The target is the core-binding (CB) domain-containing protein from Candidatus Bathyarchaeota archaeon.

Target sequence: MGRAKYGYLLQDIDIKRWYENVARGSEVTADVYLRRLGAFCKHFKLKPKRLVALGEDELYNLLLDYVSALERAGRAGSYIESALKAVKSWLAHNGIEIRRRIKIRGARDTPSLTVDQNFRGMIP

Starting binder: SESEVQARIEKYADEFLEMFLKTGNLEEIVELMFELMESEEAAEYLAEVFIEKMRERGLSPASAASQ

The two are predicted to dock like this:
């Protein structure tokens, strides 16, 4: 449903396996992650499988550069956070973990308490 | 088929409602609807189904939008 723009990525069986696994938890999340991964790879002119071959230092630097590029483009912190989550999800699917911190200007500061407070304020 | 499309929209709306309950960020959810759906008409229909599900839970879209 929401995968048309980057649907061509699903022709690779490893990408399809990742996508279907994420979709078991949430189809919306899988569709968001596919779009975020596609946009990341297009930005750097790299295929998702090429990312898996990069070293941890190179991947960390690409993630930092992407955050900076999105901030300069005026993207919301939530968009940038979802982009990092999507790329890290694909890397984790391939056994790669980026442990070093990546900070995002304007990202969520009080995640669970803020959600609870907003929800209670919306109950009539 | 049409019934399969309807079922997928219902599931999307359920998932977006779950997201709203966790984050309270209606603006982001609406933006995602328009990003993920293939047409403005589909996004508007999804938004209508989402709003109806909010009302079924006793939530007010107007109150959420004003916050």
């Amino acid at each position: 449903m929401g995968r048309a723009k980057y649907g061509y990525l699903l022709q690779d069986i490893d990408i399809k396996r990742w996508y279907e696994n994420v979709a078991r938890g949430s189809e919306v999340t899988a569709d968001v992650y596919l779009r975020r991964l596609g946009a990341f790879c297009k930005h750097f002119k790299l295929k998702p499988k090429r990312l898996v071959a990069l070293g941890e230092d190179e991947l960390y630097n690409l993630l930092l550069d992407y955050v900076s590029a999105l901030e300069r483009a005026g993207r919301a912190g939530s968009y940038i956070e979802s982009a990092l989550k999507a790329v890290k999800s694909w890397l984790a699917h391939n056994g790669i973990e980026i442990r070093r911190r990546i900070k995002i200007r304007g990202a969520r500061d009080t995640p669970s308490l803020t959600v609870d407070q907003n929800f209670r304020g919306m109950i009539p | 088929s049409e019934s399969e499309v309807q079922a997928r929209i219902e599931k999307y709306a359920d998932e977006f409602l779950e997201m709203f309950l966790k984050t309270g960020n209606l603006e982001e959810i609406v933006e995602l609807m328009f990003e993920l759906m293939e047409s403005e008409e589909a996004a508007e229909y999804l938004a209508e189904v989402f709003i109806e599900k909010m009302r079924e839970r006793g939530l007010s879209p107007a109150s959420a939008a004003s916050q």

All structures and binding effects described here were computed, not measured.

## Mutant 1

The starting binder, the first parent, received p.Tyr12Asp and p.Thr23Ile. Its Tyr12 had touched target Met1 and Val28 and hydrogen-bonded to Asp31; its Thr23 had touched target Val115.

Predicted affinity fell. In a shifted pose, Asp12 formed a salt bridge with target Arg3, while Ile23 had no stable partner. The new charge pair apparently could not replace the lost packing and hydrogen bond.

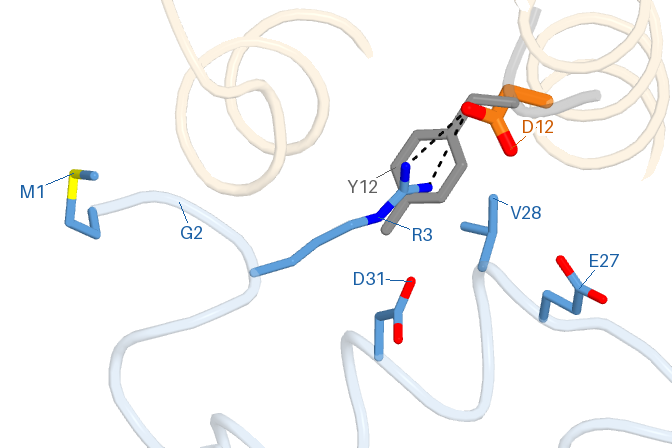
Binder p.Tyr12Asp (old side chain gray, new orange) with target Arg3, Val28 and Asp31 (blue). Dashes in these pictures mark polar contacts in a single prediction; only those that persist from model to model count as bonds in the text.

## Mutant 2

The mutations were p.Arg8Glu and p.Glu15Ile. Binder Arg8 had rested on target Met1, and binder Glu15 had hydrogen-bonded to target Ser26 and the backbone of Glu27 and Val28.

Computed binding went down sharply, and no reliable pose emerged. Isoleucine's side chain cannot form hydrogen bonds, a plausible cause, though the charge reversal may also have contributed.

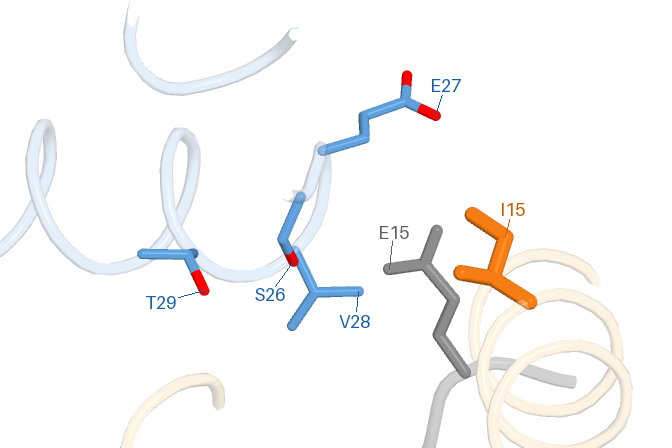
Binder p.Glu15Ile with target Ser26, Glu27 and Val28.

## Mutant 3

This mutant combined p.Met33Phe and p.Ala64Ser. Binder Met33 had lacked a lasting target contact, and Ala64 had only grazed target Met122.

The pair was predicted to be harmful. The pose moved and neither new residue held onto the target, so the contacts offered no clear explanation.

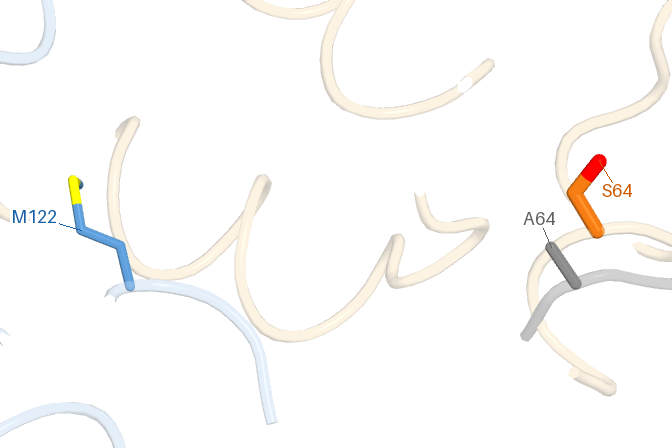
Binder p.Ala64Ser with target Met122.

## Mutant 4

Here p.Tyr12His accompanied p.Ser60Leu. The tyrosine had engaged target Met1, Val28 and Asp31; the serine, in a loop, had no regular target partner.

Predicted affinity fell steeply, and the binder could not be placed with confidence. Histidine may have been too short to stand in for tyrosine, although its effect was not isolated.

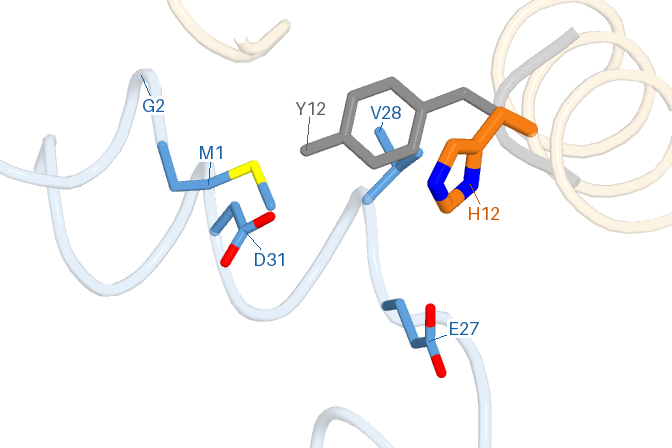
Binder p.Tyr12His with target Met1, Val28 and Asp31.

## Mutant 5

Next came p.Glu15Gln and p.Glu28Tyr. Binder Glu15 had bonded to the target backbone while sitting near the like charge of target Glu27. Binder Glu28 had brushed target Ser78.

Computed binding went up, and this mutant became the parent. In a shifted pose, Gln15 kept the backbone bonds, and Tyr28 lay against target Ser78 and Tyr79, hydrogen-bonding to Arg36 and Ser82. Reduced repulsion, the ring's added contacts, or both probably helped.

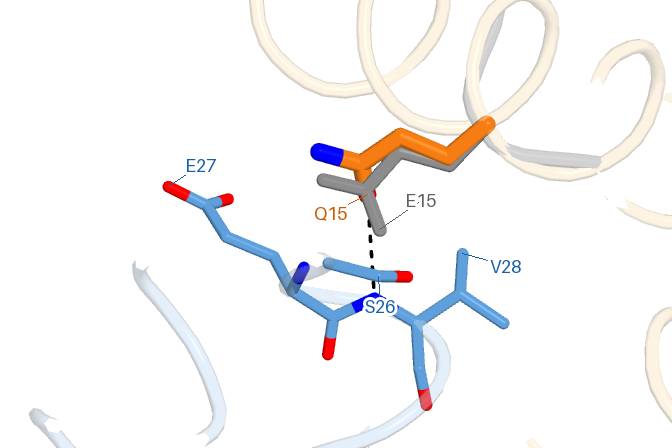
Binder p.Glu15Gln with target Ser26, Glu27 and Val28, the old binder superimposed on the new pose.

## Mutant 6

The binder's second helix received p.Glu27Leu and p.Leu36Trp. Its Glu27 had made no persistent contact, whereas Leu36 had nestled against target Gly2, Asp31 and Val32.

The changes were predicted to weaken binding greatly. No dependable pose remained, perhaps because tryptophan was too bulky for the leucine's space.

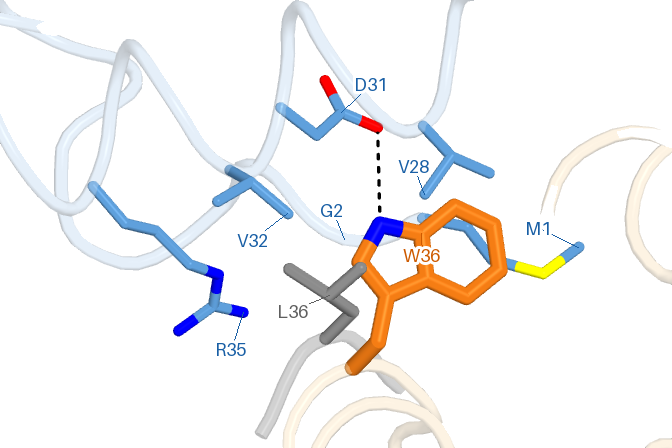
Binder p.Leu36Trp with target Gly2, Asp31 and Val32.

## Mutant 7

This mutant carried p.Phe20Trp and p.Gly24Phe. Both original residues had skimmed target Leu113, and the glycine also Ser112.

Computed binding went down. Neither ring found a steady partner, and the binder moved, losing packing on target Tyr79 and Val32. The extra bulk may have displaced useful contacts elsewhere.

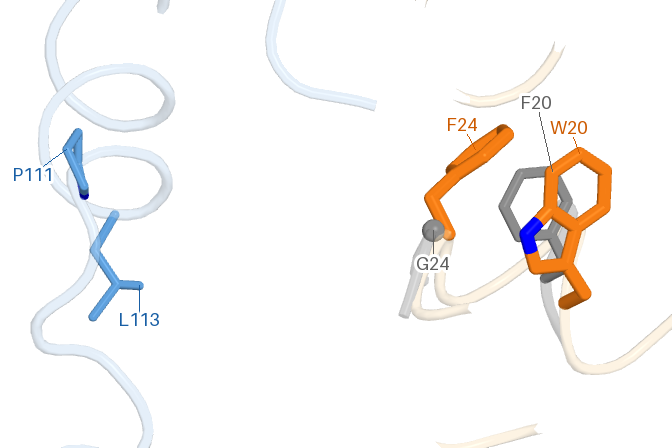
Binder p.Gly24Phe and p.Phe20Trp with target Pro111 and Leu113.

## Mutant 8

The next pair was p.Phe16Leu and p.Glu27Pro. Binder Phe16 had leaned on target Val28; binder Glu27, near the start of the second helix, had been unengaged.

Predicted affinity rose, making this the new parent. Leu16 still touched target Val28, and Pro27 met target Asp109 and Pro111. As the pose adjusted, binder Asn25 gained a hydrogen bond to target Asp109. Proline suits a helix's first turn, and removing a negative charge near that aspartate may have helped too.

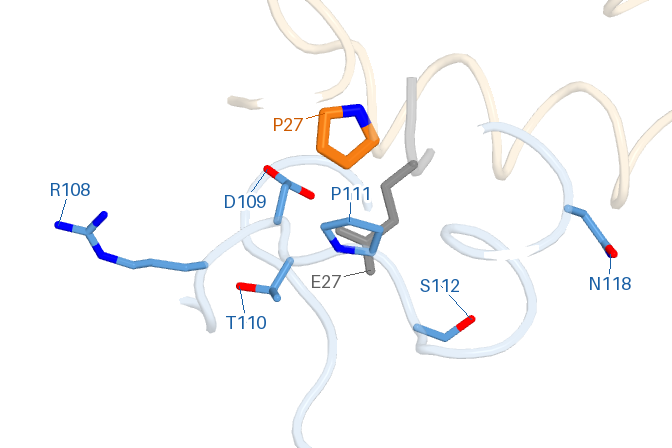
Binder p.Glu27Pro with target Asp109, Thr110 and Pro111.

## Mutant 9

Here p.Lys11Arg came with p.Glu44Met. The lysine had formed a salt bridge with target Glu27, and the glutamate, in the third helix, had touched target Met122.

Together they were predicted to be helpful, and both were carried forward. Both contacts persisted, and binder Gln15 added a hydrogen bond to target Glu27. Methionine plausibly suited its nonpolar neighbor better, though arginine could equally have contributed.

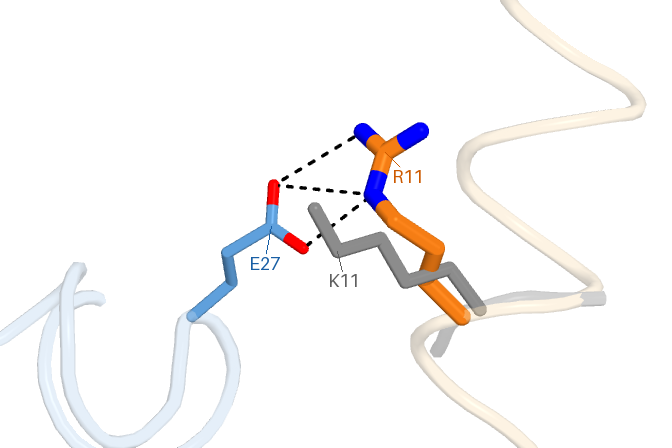
Binder p.Lys11Arg with target Glu27.

## Mutant 10

Adjacent binder residues changed through p.Glu35Tyr and p.Leu36Tyr. Glu35 had made salt bridges with target Arg35 and Arg36, and the leucine had contacted target Asp31 and Val32.

A large fall in predicted affinity followed, leaving the pose uncertain. Lost charge pairing and crowding by two rings were both possible causes.

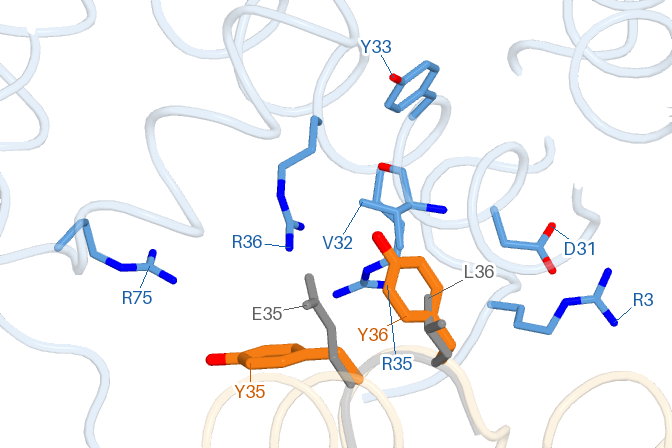
Binder p.Leu36Tyr and p.Glu35Tyr, overlaid on the parent's pose, with target Asp31, Val32, Arg35 and Arg36.

## Mutant 11

The binder received p.Tyr12Phe and p.Leu32Tyr. Its Tyr12 had touched target Val28 and hydrogen-bonded to Asp31; its Leu32 had sat against target Val32.

This combination was predicted to be very harmful and gave no trustworthy pose. Phenylalanine lacks the hydroxyl for that hydrogen bond, while the larger residue at position 32 may have fitted poorly.

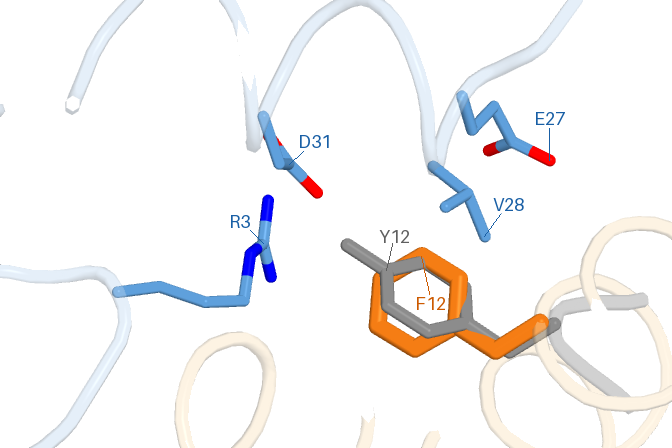
Binder p.Tyr12Phe, overlaid on the parent's pose, with target Val28 and Asp31.

## Mutant 12

The third helix received p.Glu40Arg and p.Ile51Leu. The glutamate had hydrogen-bonded to target Asn118, and the isoleucine had touched target Phe119 and Met122.

Computed binding was essentially unchanged, so the parent stayed. Arg40 also bonded to target Asn118, and Leu51 kept both nonpolar partners while adding target Ile123. Each replacement apparently did its predecessor's job.

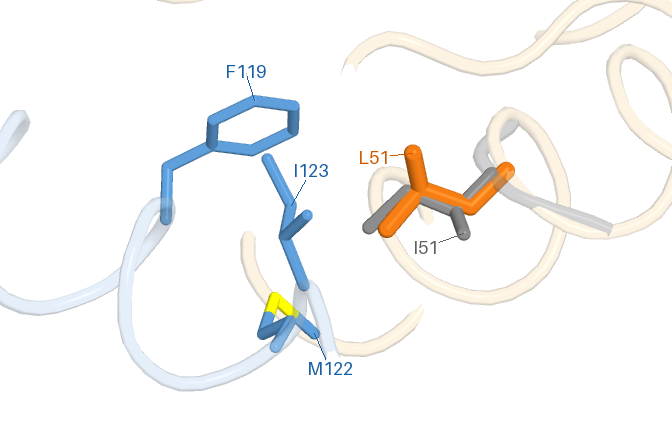
Binder p.Ile51Leu with target Phe119, Met122 and Ile123.

## Mutant 13

The mutations p.Glu35Trp and p.Glu40Trp replaced one glutamate paired with target Arg35 and Arg36 and another bonded to target Asn118.

Predicted affinity fell a long way. Trp35 rested on target Tyr79 and Trp40 on target Asn118, while binder Asn25 lost its hydrogen bonds to the target. Aromatic packing seemed a poor substitute for the polar interactions.

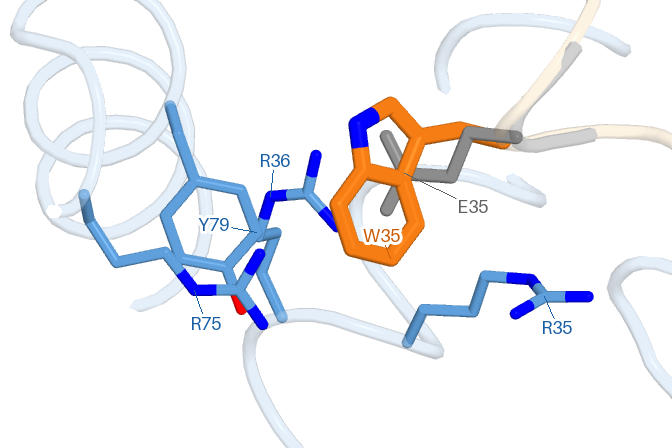
Binder p.Glu35Trp with target Arg35, Arg36 and Tyr79.

## Mutant 14

The reversion p.Gln15Glu was paired with p.Glu40Arg. Binder Gln15 had hydrogen-bonded to target Glu27 and Val28, and binder Glu40 to target Asn118.

The pair was predicted to weaken binding. Glu15 retained the backbone bonds but put a negative charge beside target Glu27 again; Arg40 reached target Pro124. Since p.Glu40Arg had appeared harmless in mutant 12, repulsion at position 15 was the likelier cause.

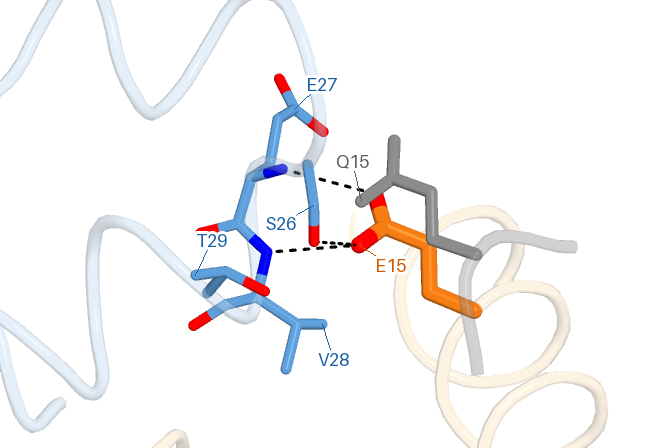
Binder p.Gln15Glu with target Ser26, Glu27 and Val28.

## Mutant 15

This mutant joined p.Tyr12Leu to p.Met44Asn. The tyrosine had contacted target Val28 and Asp31, and the methionine target Met122.

Computed binding went down. Leu12 touched target Met1 and Val28 without bonding to Asp31, and binder Asn44 stayed against target Met122. Either the missing hydrogen bond or a poorer nonpolar match could have been responsible.

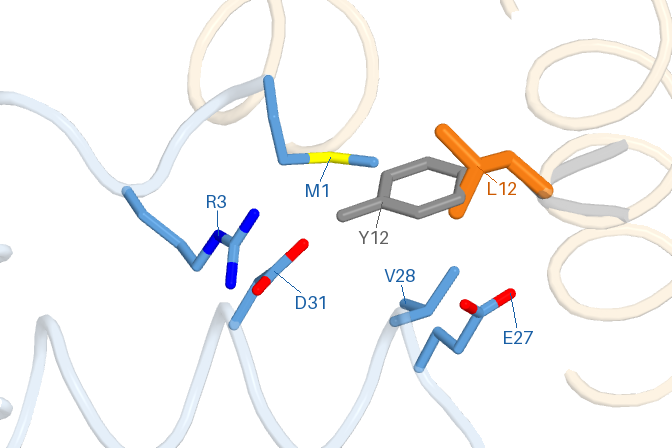
Binder p.Tyr12Leu with target Met1, Val28 and Asp31.

## Mutant 16

The mutations were p.Tyr28Arg and p.Glu40Gly. Binder Tyr28 had touched target Ser78 and hydrogen-bonded to Ser82; binder Glu40 had bonded to target Asn118.

They were predicted to weaken binding severely. Arg28 sat near the like charge of target Arg36, Gly40 made no lasting contact, and binder Asn25 and Pro27 lost their packing on target Asp109. Repulsion probably compounded the missing contacts.

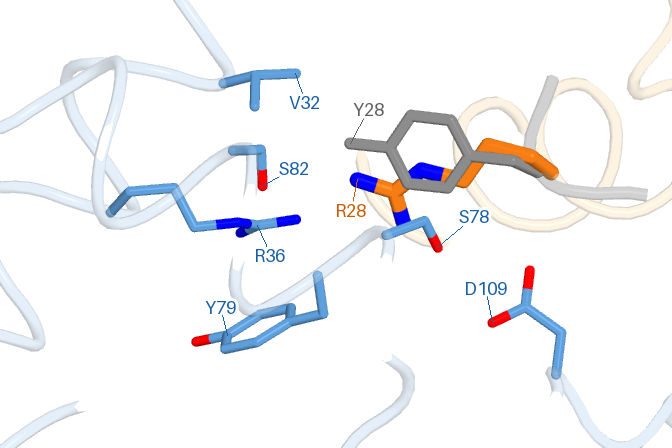
Binder p.Tyr28Arg with target Arg36, Ser78 and Ser82.

## What the target wants

Mutant 9 was the best design, with predicted binding far stronger than at the start. It carried p.Lys11Arg, p.Glu15Gln, p.Phe16Leu, p.Glu27Pro, p.Glu28Tyr and p.Glu44Met.

Final binder: SESEVQARIERYADQLLEMFLKTGNLPYIVELMFELMESEEAAMYLAEVFIEKMRERGLSPASAASQ

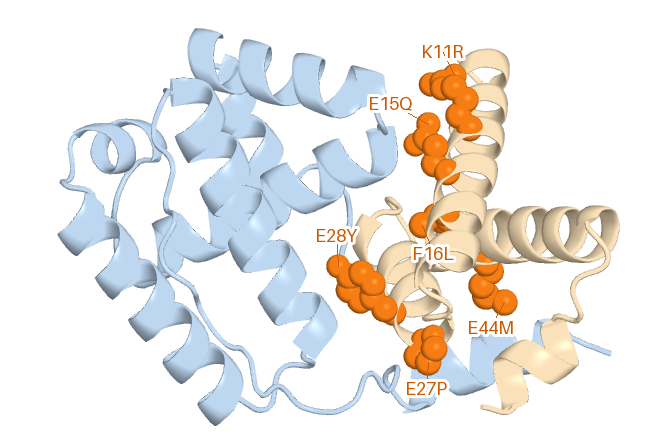
The final complex, with the target pale blue, the binder pale orange and side chains changed from the start as orange spheres.

Because mutations came in pairs, preferences at single positions were inferences. In the binder's first helix, the predictions favored a positive residue at 11 and neutral, hydrogen-bonding Gln15 facing target Glu27. They also favored Tyr12 for bonding to target Asp31, and a nonpolar residue at 16 against target Val28.

In the second helix, they favored Pro27 against target Asp109 and Pro111, tyrosine at 28 near target Ser78 and Ser82, leucines at 32 and 36 on target Val32, and glutamate at 35 for target Arg35 and Arg36. In the third, they favored a hydrogen-bonding side chain at 40 for target Asn118, and nonpolar ones at 44 and 51 for the target's Phe119 and Met122 patch.

The predictions argued against like charges beside target Glu27 or Arg36, replacing binder Tyr12, and putting aromatic rings at binder positions 35 or 36.